An arginine on a loop, just past a proline and a phenylalanine, marks this lysine-rich site on restriction endonuclease subunit S from Marinomonas. The binder is a three-helix minibinder of 76 residues. All structures and binding outcomes here are predicted by computation, and none has been measured.

Target sequence: MTTTLGKYVSIGSGYPFRGRIEPSREGDALVVQIRNIDADGEILANELTLTKLPGKKSPDWLLANDILFIAKGTKNTATLVKNLPENTICSPHFFRLRVKPQHNADALAEFICWQLNQEPAQRYFKVSAEGSLQVSIRKKVLEETPFTLPDFETQIKIVNLHRCAMKEIKTYNQLIKNRQLEMTAIASELLNRLTKNA

Starting binder: SSEEEAEIEREIEELRQEIQDILANQGSLSPEQRERLMKTGDKLMDKLEDSDLSEEVEEDLEDIINLIYYLIEENS

Structure prediction before any mutation:
Amino acid sequence: MTTTLGKYVSIGSGYPFRGRIEPSREGDALVVQIRNIDADGEILANELTLTKLPGKKSPDWLLANDILFIAKGTKNTATLVKNLPENTICSPHFFRLRVKPQHNADALAEFICWQLNQEPAQRYFKVSAEGSLQVSIRKKVLEETPFTLPDFETQIKIVNLHRCAMKEIKTYNQLIKNRQLEMTAIASELLNRLTKNA
Amino acid sequence: SSEEEAEIEREIEELRQEIQDILANQGSLSPEQRERLMKTGDKLMDKLEDSDLSEEVEEDLEDIINLIYYLIEENS
């Protein structure tokens, strides 16, 4: 079924800072920044910056199954929040997407995150950025993202297939890396034998 | 008030259009434009913290504030 993203998620801005986010031992919040997302789309929870929030407003703390969307940056990718400390926020570069409570039974956050990273959505973001402002996706543009929401069981199947494919790809890459390391070690051993026998 | 919120929303849209025009024509901010945006960002931040605004207006303010400071950092 074709719809728009904003029907199913609420969208909030990252916490506003007047400039660089300064580390503080006496900080009251951990901040997810773009650099804290690895190449596999996982948030590096042990590398989050502890900082003192500059404003008076209560922060919009991140929850499990929130989606962080990079709105201000070089790529407009989505990342699923899994296990983060309860006092965690996202930086100003992100929007935080959260499945609306009335849709918890028909919209899976991980599926939404998966689809936002697929070519149709990514093409929409690229065209939308070129048509307004290269450096930023507007909240309304994100809300109007064309979106396909199949039944919940299909969403689960697609997410499970994607997870399995990613695990397989990781395994094959590790096997390739292991073979390369093996051949390097063999070469080193052979050369070492040649120099000892000289 | 509803009238104040409408004015805030108009200011946000005008600012967003101004930024878009600058970047389309120049590709970057001049030092004078950067200084003016910094002052505008600070004023909007104060408005966000000191005003009793609807959630919708607060979100729109946060978004434009985050854009302003992002541009200042990218062009510093």
């Amino acid at each position: 079924m074709t719809t728009t993203l904003g029907k199913y998620v609420s969208i909030g801005s990252g916490y506003p800072f007047r400039g660089r986010i300064e580390p503080s031992r006496e900080g009251d919040a951990l901040v997810v920044q773009i650099r804290n997302i690895d190449a596999d789309g996982e948030i590096l929870a042990n590398e989050l910056t502890l900082t003192k929030l500059p404003g008076k407003k209560s922060p919009d703390w991140l929850l499990a199954n929130d989606i962080l969307f990079i709105a201000k940056g070089t790529k407009n990718t989505a990342t699923l929040v899994k296990n983060l400390p309860e006092n965690t926020i996202c930086s100003p570069h992100f929007f935080r997407l959260r499945v609306k409570p009335q849709h918890n039974a028909d919209a899976l956050a991980e599926f939404i995150c998966w689809q936002l990273n697929q070519e149709p959505a990514q093409r929409y973001f690229k065209v939308s950025a070129e048509g307004s402002l290269q450096v930023s996706i507007r909240k309304k543009v994100l809300e109007e993202t064309p979106f396909t929401l199949p039944d919940f069981e299909t969403q689960i199947k697609i997410v499970n297939l994607h997870r399995c494919a990613m695990k397989e790809i990781k395994t094959y890459n590790q096997l390739i890396k292991n073979r390369q390391l093996e051949m390097t070690a063999i070469a080193s051993e052979l050369l070492n034998r040649l120099t000892k026998n000289a | 008030s509803s009238e104040e919120e409408a004015e805030i929303e108009r200011e946000i849209e005008e600012l967003r259009q101004e930024i878009q025009d600058i970047l389309a024509n120049q590709g970057s901010l001049s030092p004078e434009q950067r200084e003016r945006l910094m002052k505008t960002g600070d004023k909007l931040m104060d408005k966000l913290e000191d005003s009793d605004l609807s959630e919708e207006v607060e979100e729109d303010l946060e978004d434009i504030i985050n854009l302003i400071y992002y541009l200042i950092e990218e062009n510093s």

That arginine, target R18, initially pairs with D42 and D46 on binder helix 2. Helix 3 lies along target S13, G14, K72 and H93, while helix 1 reaches target R138. Each mutant is built on the current lead, which at first is the starting binder.

The replacement M45->Y is predicted to make the binder bind better. On helix 2, methionine rests against target P16, F17 and R18. Tyrosine keeps these contacts and adds a hydrogen bond to the P16 backbone, so a ring with a polar tip seems to suit this loop. The mutant becomes the current lead.

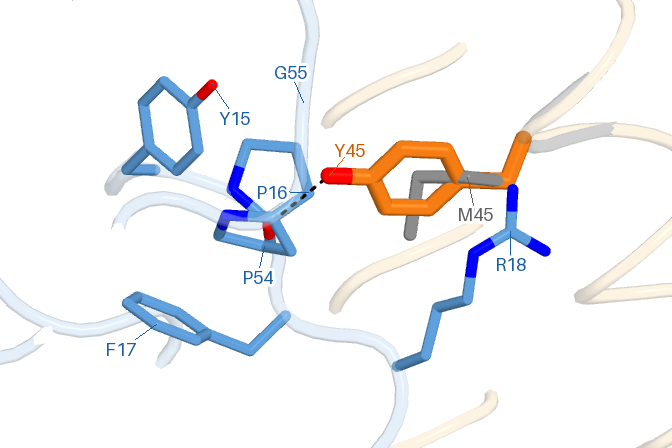
M45->Y beside target P16, F17 and R18, with the old side chain gray, the new one orange and target residues blue. Throughout, dashed lines are the polar contacts of just the one model drawn; the description keeps to bonds found in a majority of the models.

Modeled next is E49->D/E59->D, which appears to enhance binding. Both acids shorten by a carbon. Binder D49 keeps its contacts with target G55 and K56. On helix 3, D59 retains the hydrogen bond to the target S13 backbone and adds further bonds to S13, packing against G12 and a salt bridge to K139. Binder Y45 also reaches target G55. The contacts point to D59, but neither replacement is tested alone. Both carry forward.

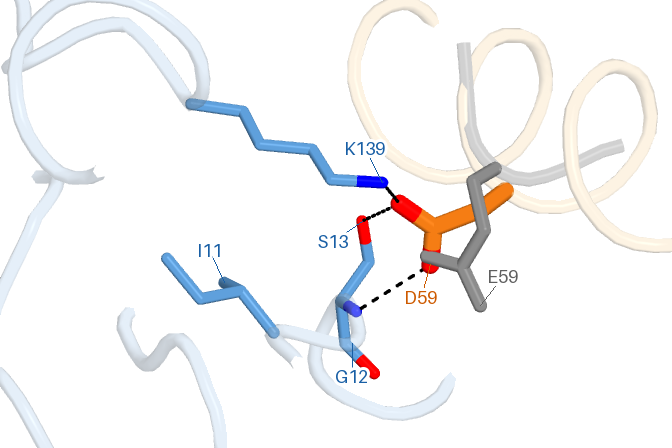
E59->D with target G12, S13 and K139.

Carrying S30->N/E62->L, the binder is predicted to bind less well than the current lead. Binder loop position 30 makes no lasting contact either way. On helix 3, leucine touches target P16, as glutamate does, and also S13, but binder Y45 loses its packing against target F17, and binder N66 against target K72. These losses may outweigh the added contact, and the pair is dropped.

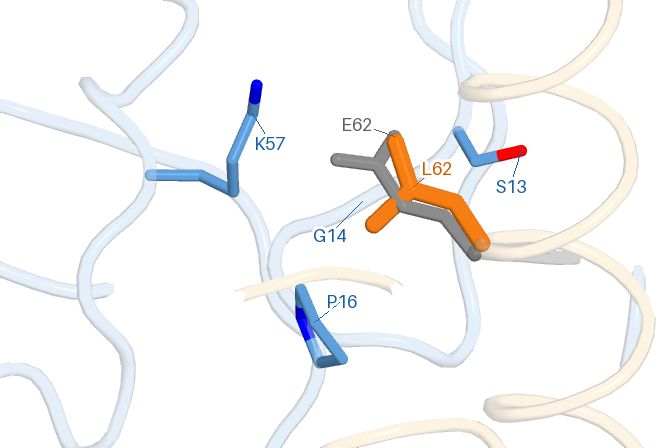
E62->L near target S13 and P16.

The computed outcome of A24->L/Y45->V is a large loss of binding. L24 on helix 1 only grazes target L133. Valine at 45 still meets target P16 and R18 but gives up F17, G55 and the tyrosine's hydrogen bonds. The binder shifts, and its D42 loses the salt bridge to target R18. Valine is probably too short to span these target loops. Neither replacement is kept.

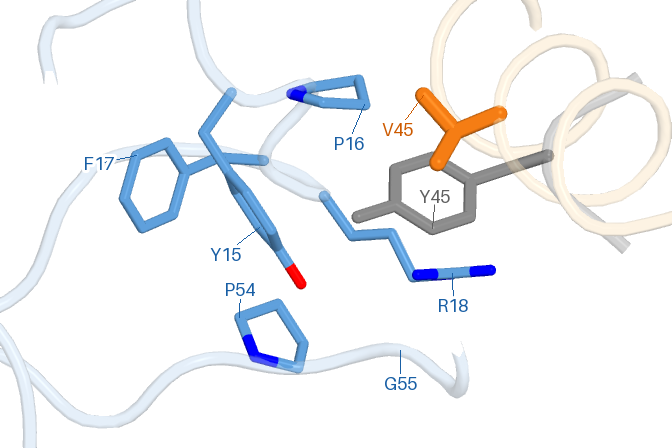
Y45->V among target P16, F17, R18 and G55.

In our computational screen, E58->R/L67->A is predicted to weaken binding sharply. Both helix 3 positions make only glancing contacts, 58 with target K57 and 67 with target K72, V135 and S136, of which alanine keeps just K72. Elsewhere, binder D59 loses hydrogen bonds to target S13. Repulsion from K57 or lost bulk at 67 could contribute, though such light contacts do not explain so large an effect. The current lead stays.

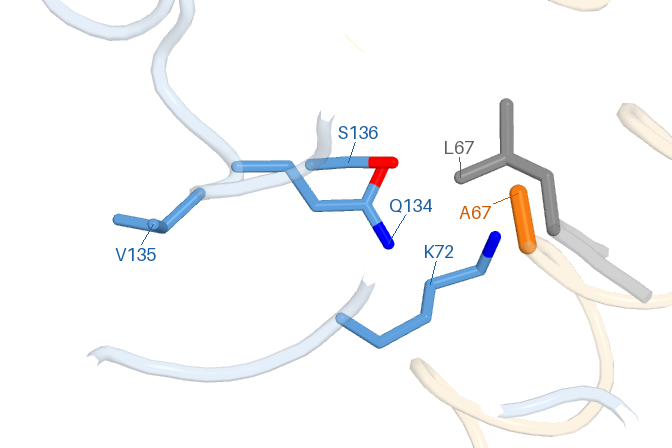
L67->A near target K72, V135 and S136.

By prediction, D50->N/E62->L makes the binder bind worse. On helix 2, the salt bridge from position 50 to target K56 becomes a hydrogen bond. Binder L62 again touches target S13 and P16, and binder Y45 again loses target F17. The repeat casts suspicion on leucine, although it is never tested alone. This mutant is set aside.

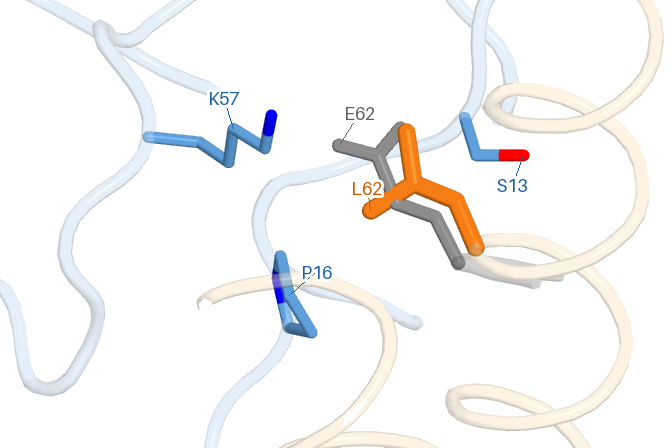
E62->L with target S13, P16 and K57.

Modeling R16->W/L23->M suggests that binding is unaffected. On helix 1, tryptophan packs against target R138 and removes a positive charge from its vicinity, while methionine keeps the leucine's contact with target V135 but loses L133. The effects may be small or may cancel, and the current lead stands.

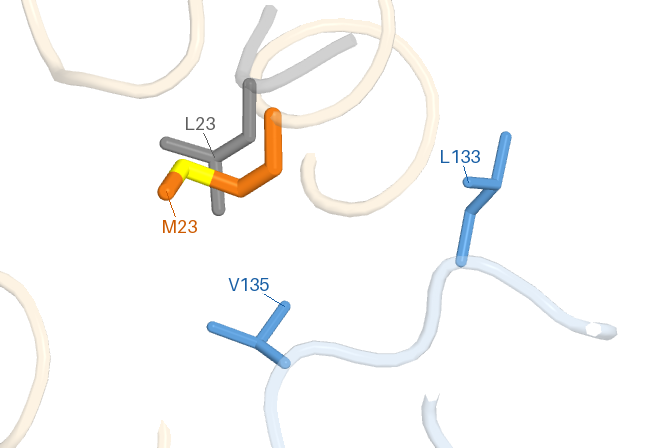
L23->M beside target L133 and V135.

With D42->N/N66->D, predicted binding is impaired relative to the current lead. Neutral binder N42 forfeits the salt bridge to target R18. On helix 3, D66 gains a salt bridge to target K72 and a hydrogen bond to H93, but loses P16 and the bond to the G14 backbone. Aspartate lacks the amide's hydrogen bond donor, which may matter here, though either replacement could be responsible. Both are dropped.

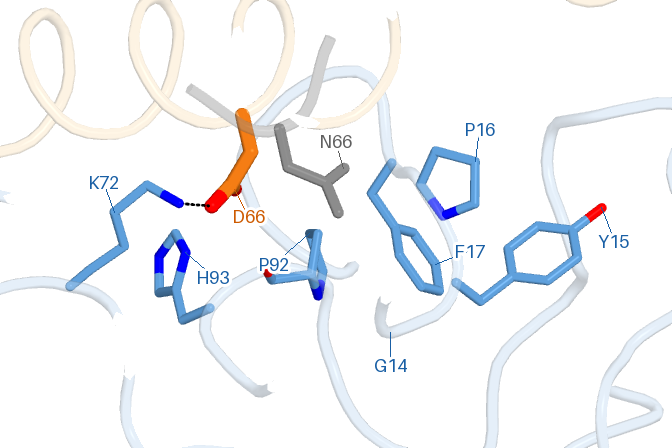
N66->D among target G14, P16, K72 and H93.

The predicted outcome of Y45->M/L67->W is a loss of binding. Binder W67 makes firmer contact than leucine, lying against target K72 and hydrogen bonding to S136, yet the salt bridge from binder D63 to K72 disappears. Methionine at 45 keeps only the packing against target P16 and R18, consistent with the earlier preference for tyrosine. The current lead is retained.

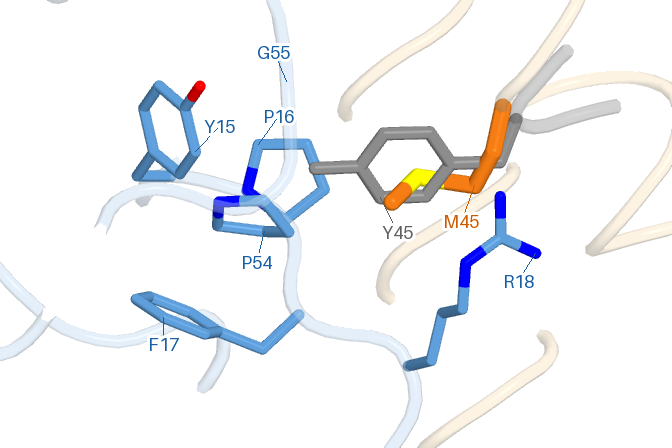
Y45->M with target P16, F17, R18 and G55.

Our screen predicts that D46->K/D49->A greatly weakens binding. In the current lead, D46 pairs with target R18, and D49 lies against target G55 and K56, bonding to the K56 backbone. Neither new side chain holds a contact, and binder Y45 loses target F17 and G55. Helix 2 probably needs acidity against this basic surface, so both aspartates remain.

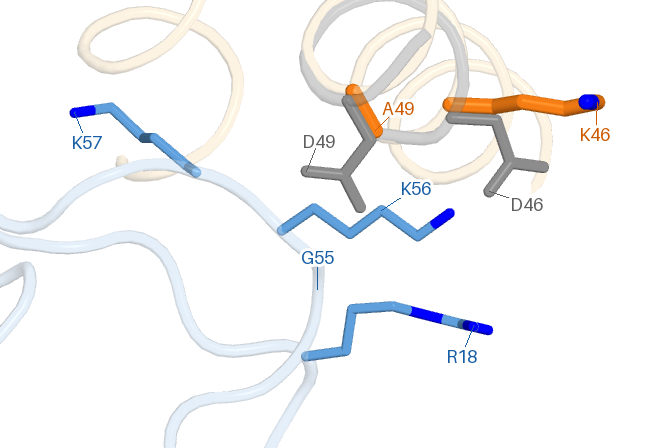
D46->K/D49->A near target R18, G55 and K56.

E62->K/Y69->W is expected to make the binder bind better. Binder position 62 touches target P16 with either charge. Farther along helix 3, tyrosine at 69 leans only on target R18, whereas tryptophan settles among F17, G19, I21, P92 and H93 and hydrogen bonds to the G19 backbone. Its broad ring and NH donor plausibly explain the gain, although K62 may contribute. Both enter the current lead.

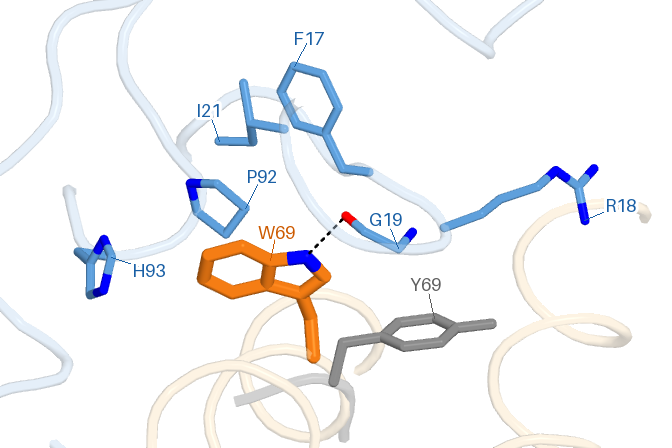
Y69->W among target F17, G19, I21, P92 and H93.

The next model, E58->G, appears to leave binding unaffected. Binder E58 now forms a salt bridge with target K57, and glycine makes no lasting contact. That bridge seems dispensable, as ion pairs open to water often are. The current lead keeps E58.

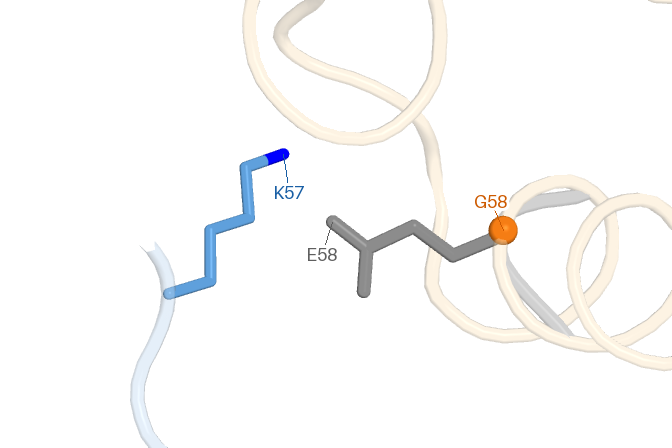
E58->G beside target K57.

Carrying N66->E, the binder falls far below the current lead in predicted binding. Asparagine bonds to the target G14 backbone and fits against P16, K72 and P92. Glutamate keeps P92 and forms a salt bridge with K72, but loses G14 and P16, and helix 1 also sheds contacts. As with aspartate, added charge apparently cannot replace the amide's fit to the backbone. Binder N66 stays.

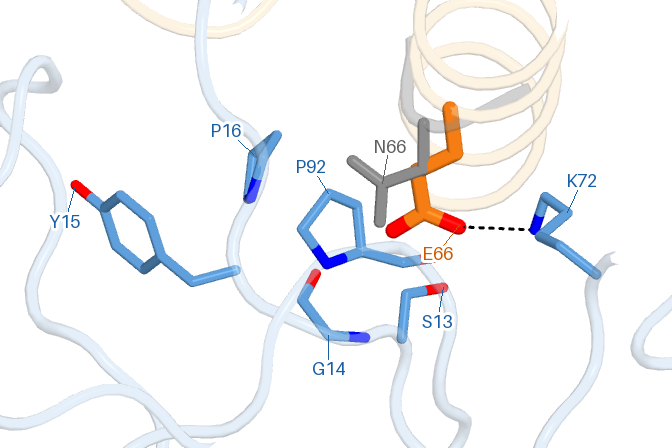
N66->E with target G14, P16, K72 and P92.

The modeled outcome of Y70->E/E74->D is a large loss of binding. Near the binder's C terminus, Y70 covers target K72, G73 and H93, and E74 hydrogen bonds to H93. The new residues turn elsewhere, E70 to target S136 and D74 to target K72. Their polar contacts probably fail to make up for the lost ring and the hold on H93. The pair is not kept.

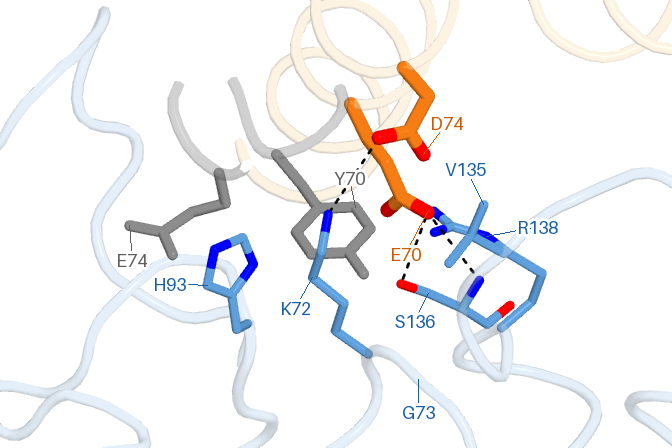
Y70->E/E74->D near target K72, H93 and S136.

In the screen, R16->L/L23->T is predicted to leave binding unchanged. Binder L16 only brushes target R138, against which arginine packs, and T23 preserves the contact with target V135. The salt bridge to R138 passes from binder E13 to D63. These helix 1 positions again look tolerant, and the current lead stands.

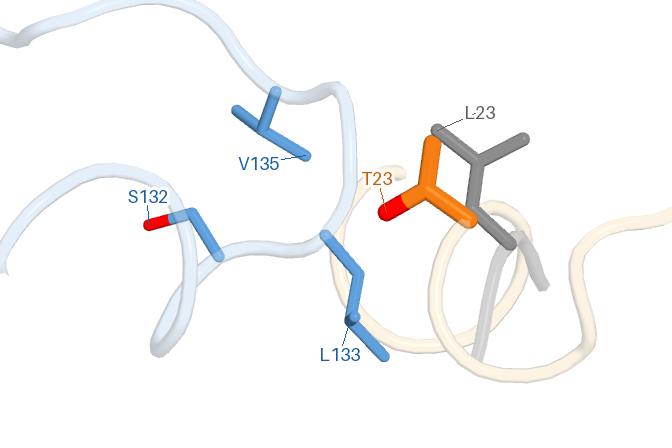
L23->T near target S132, L133 and V135.

With L48->F, the binder is predicted to bind much as before. This helix 2 residue bonds to target K57 through its own backbone, which phenylalanine preserves. The ring adds packing against target P16 and K57 without evident benefit, and it is not carried forward.

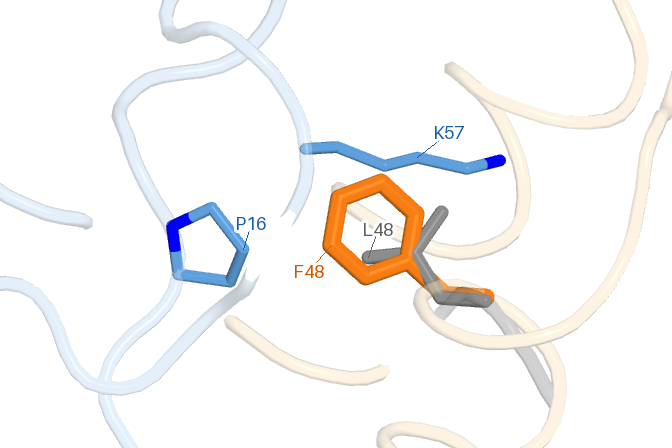
L48->F beside target P16 and K57.

When E74->H is modeled, binding appears unaffected. Binder histidine, like glutamate, rests against target H93 and hydrogen bonds to it, suggesting that this contact does not require a negative charge. The current lead keeps E74.

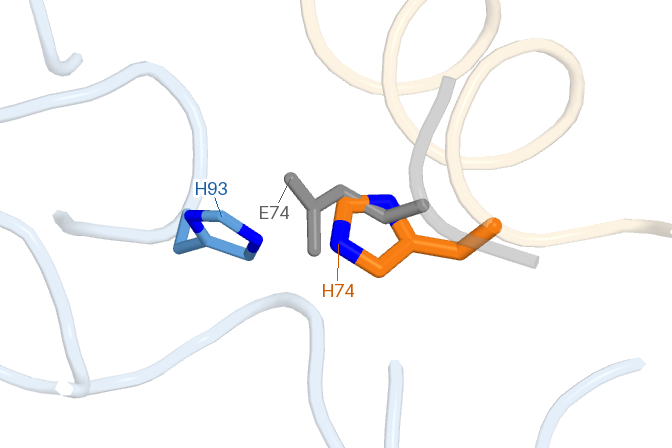
E74->H beside target H93.

The best design overall is M45->Y/E49->D/E59->D/E62->K/Y69->W. It is predicted to bind far better than the starting binder, with a confidently modeled interface.

Final binder: SSEEEAEIEREIEELRQEIQDILANQGSLSPEQRERLMKTGDKLYDKLDDSDLSEEVEDDLKDIINLIWYLIEENS

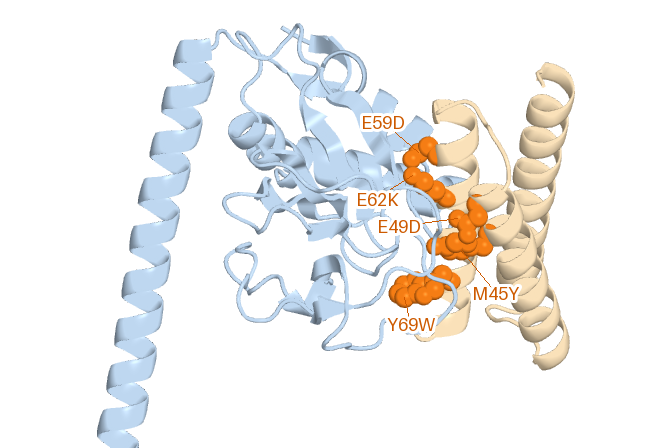
The final complex, with the target pale blue, the binder pale orange and side chains that differ from the start as orange spheres.

The predictions favor a binder that sets aromatic rings against the target's loops and surrounds them with acids, chiefly from helices 2 and 3. The clearest preferences, each tested alone, are tyrosine at binder position 45 and asparagine at 66, both of which hydrogen bond to the target backbone. Paired replacements support tryptophan at 69 between target F17 and P92, tyrosine at 70 over target K72 and H93, and aspartates at 42, 46 and 49 around target R18, at 50 by target K56, and at 59 by target S13 and K139.

Binder positions 16, 23 and 48 tolerate the replacements tried, as do 58 with glycine and 74 with histidine. The models argue against a smaller side chain at 45 or an acid at 66, even one that gains a salt bridge. With less certainty about the individual cause, they also disfavor removing acids from helix 2, losing the ring at 70, leucine at 62, arginine at 58, and alanine or tryptophan at 67.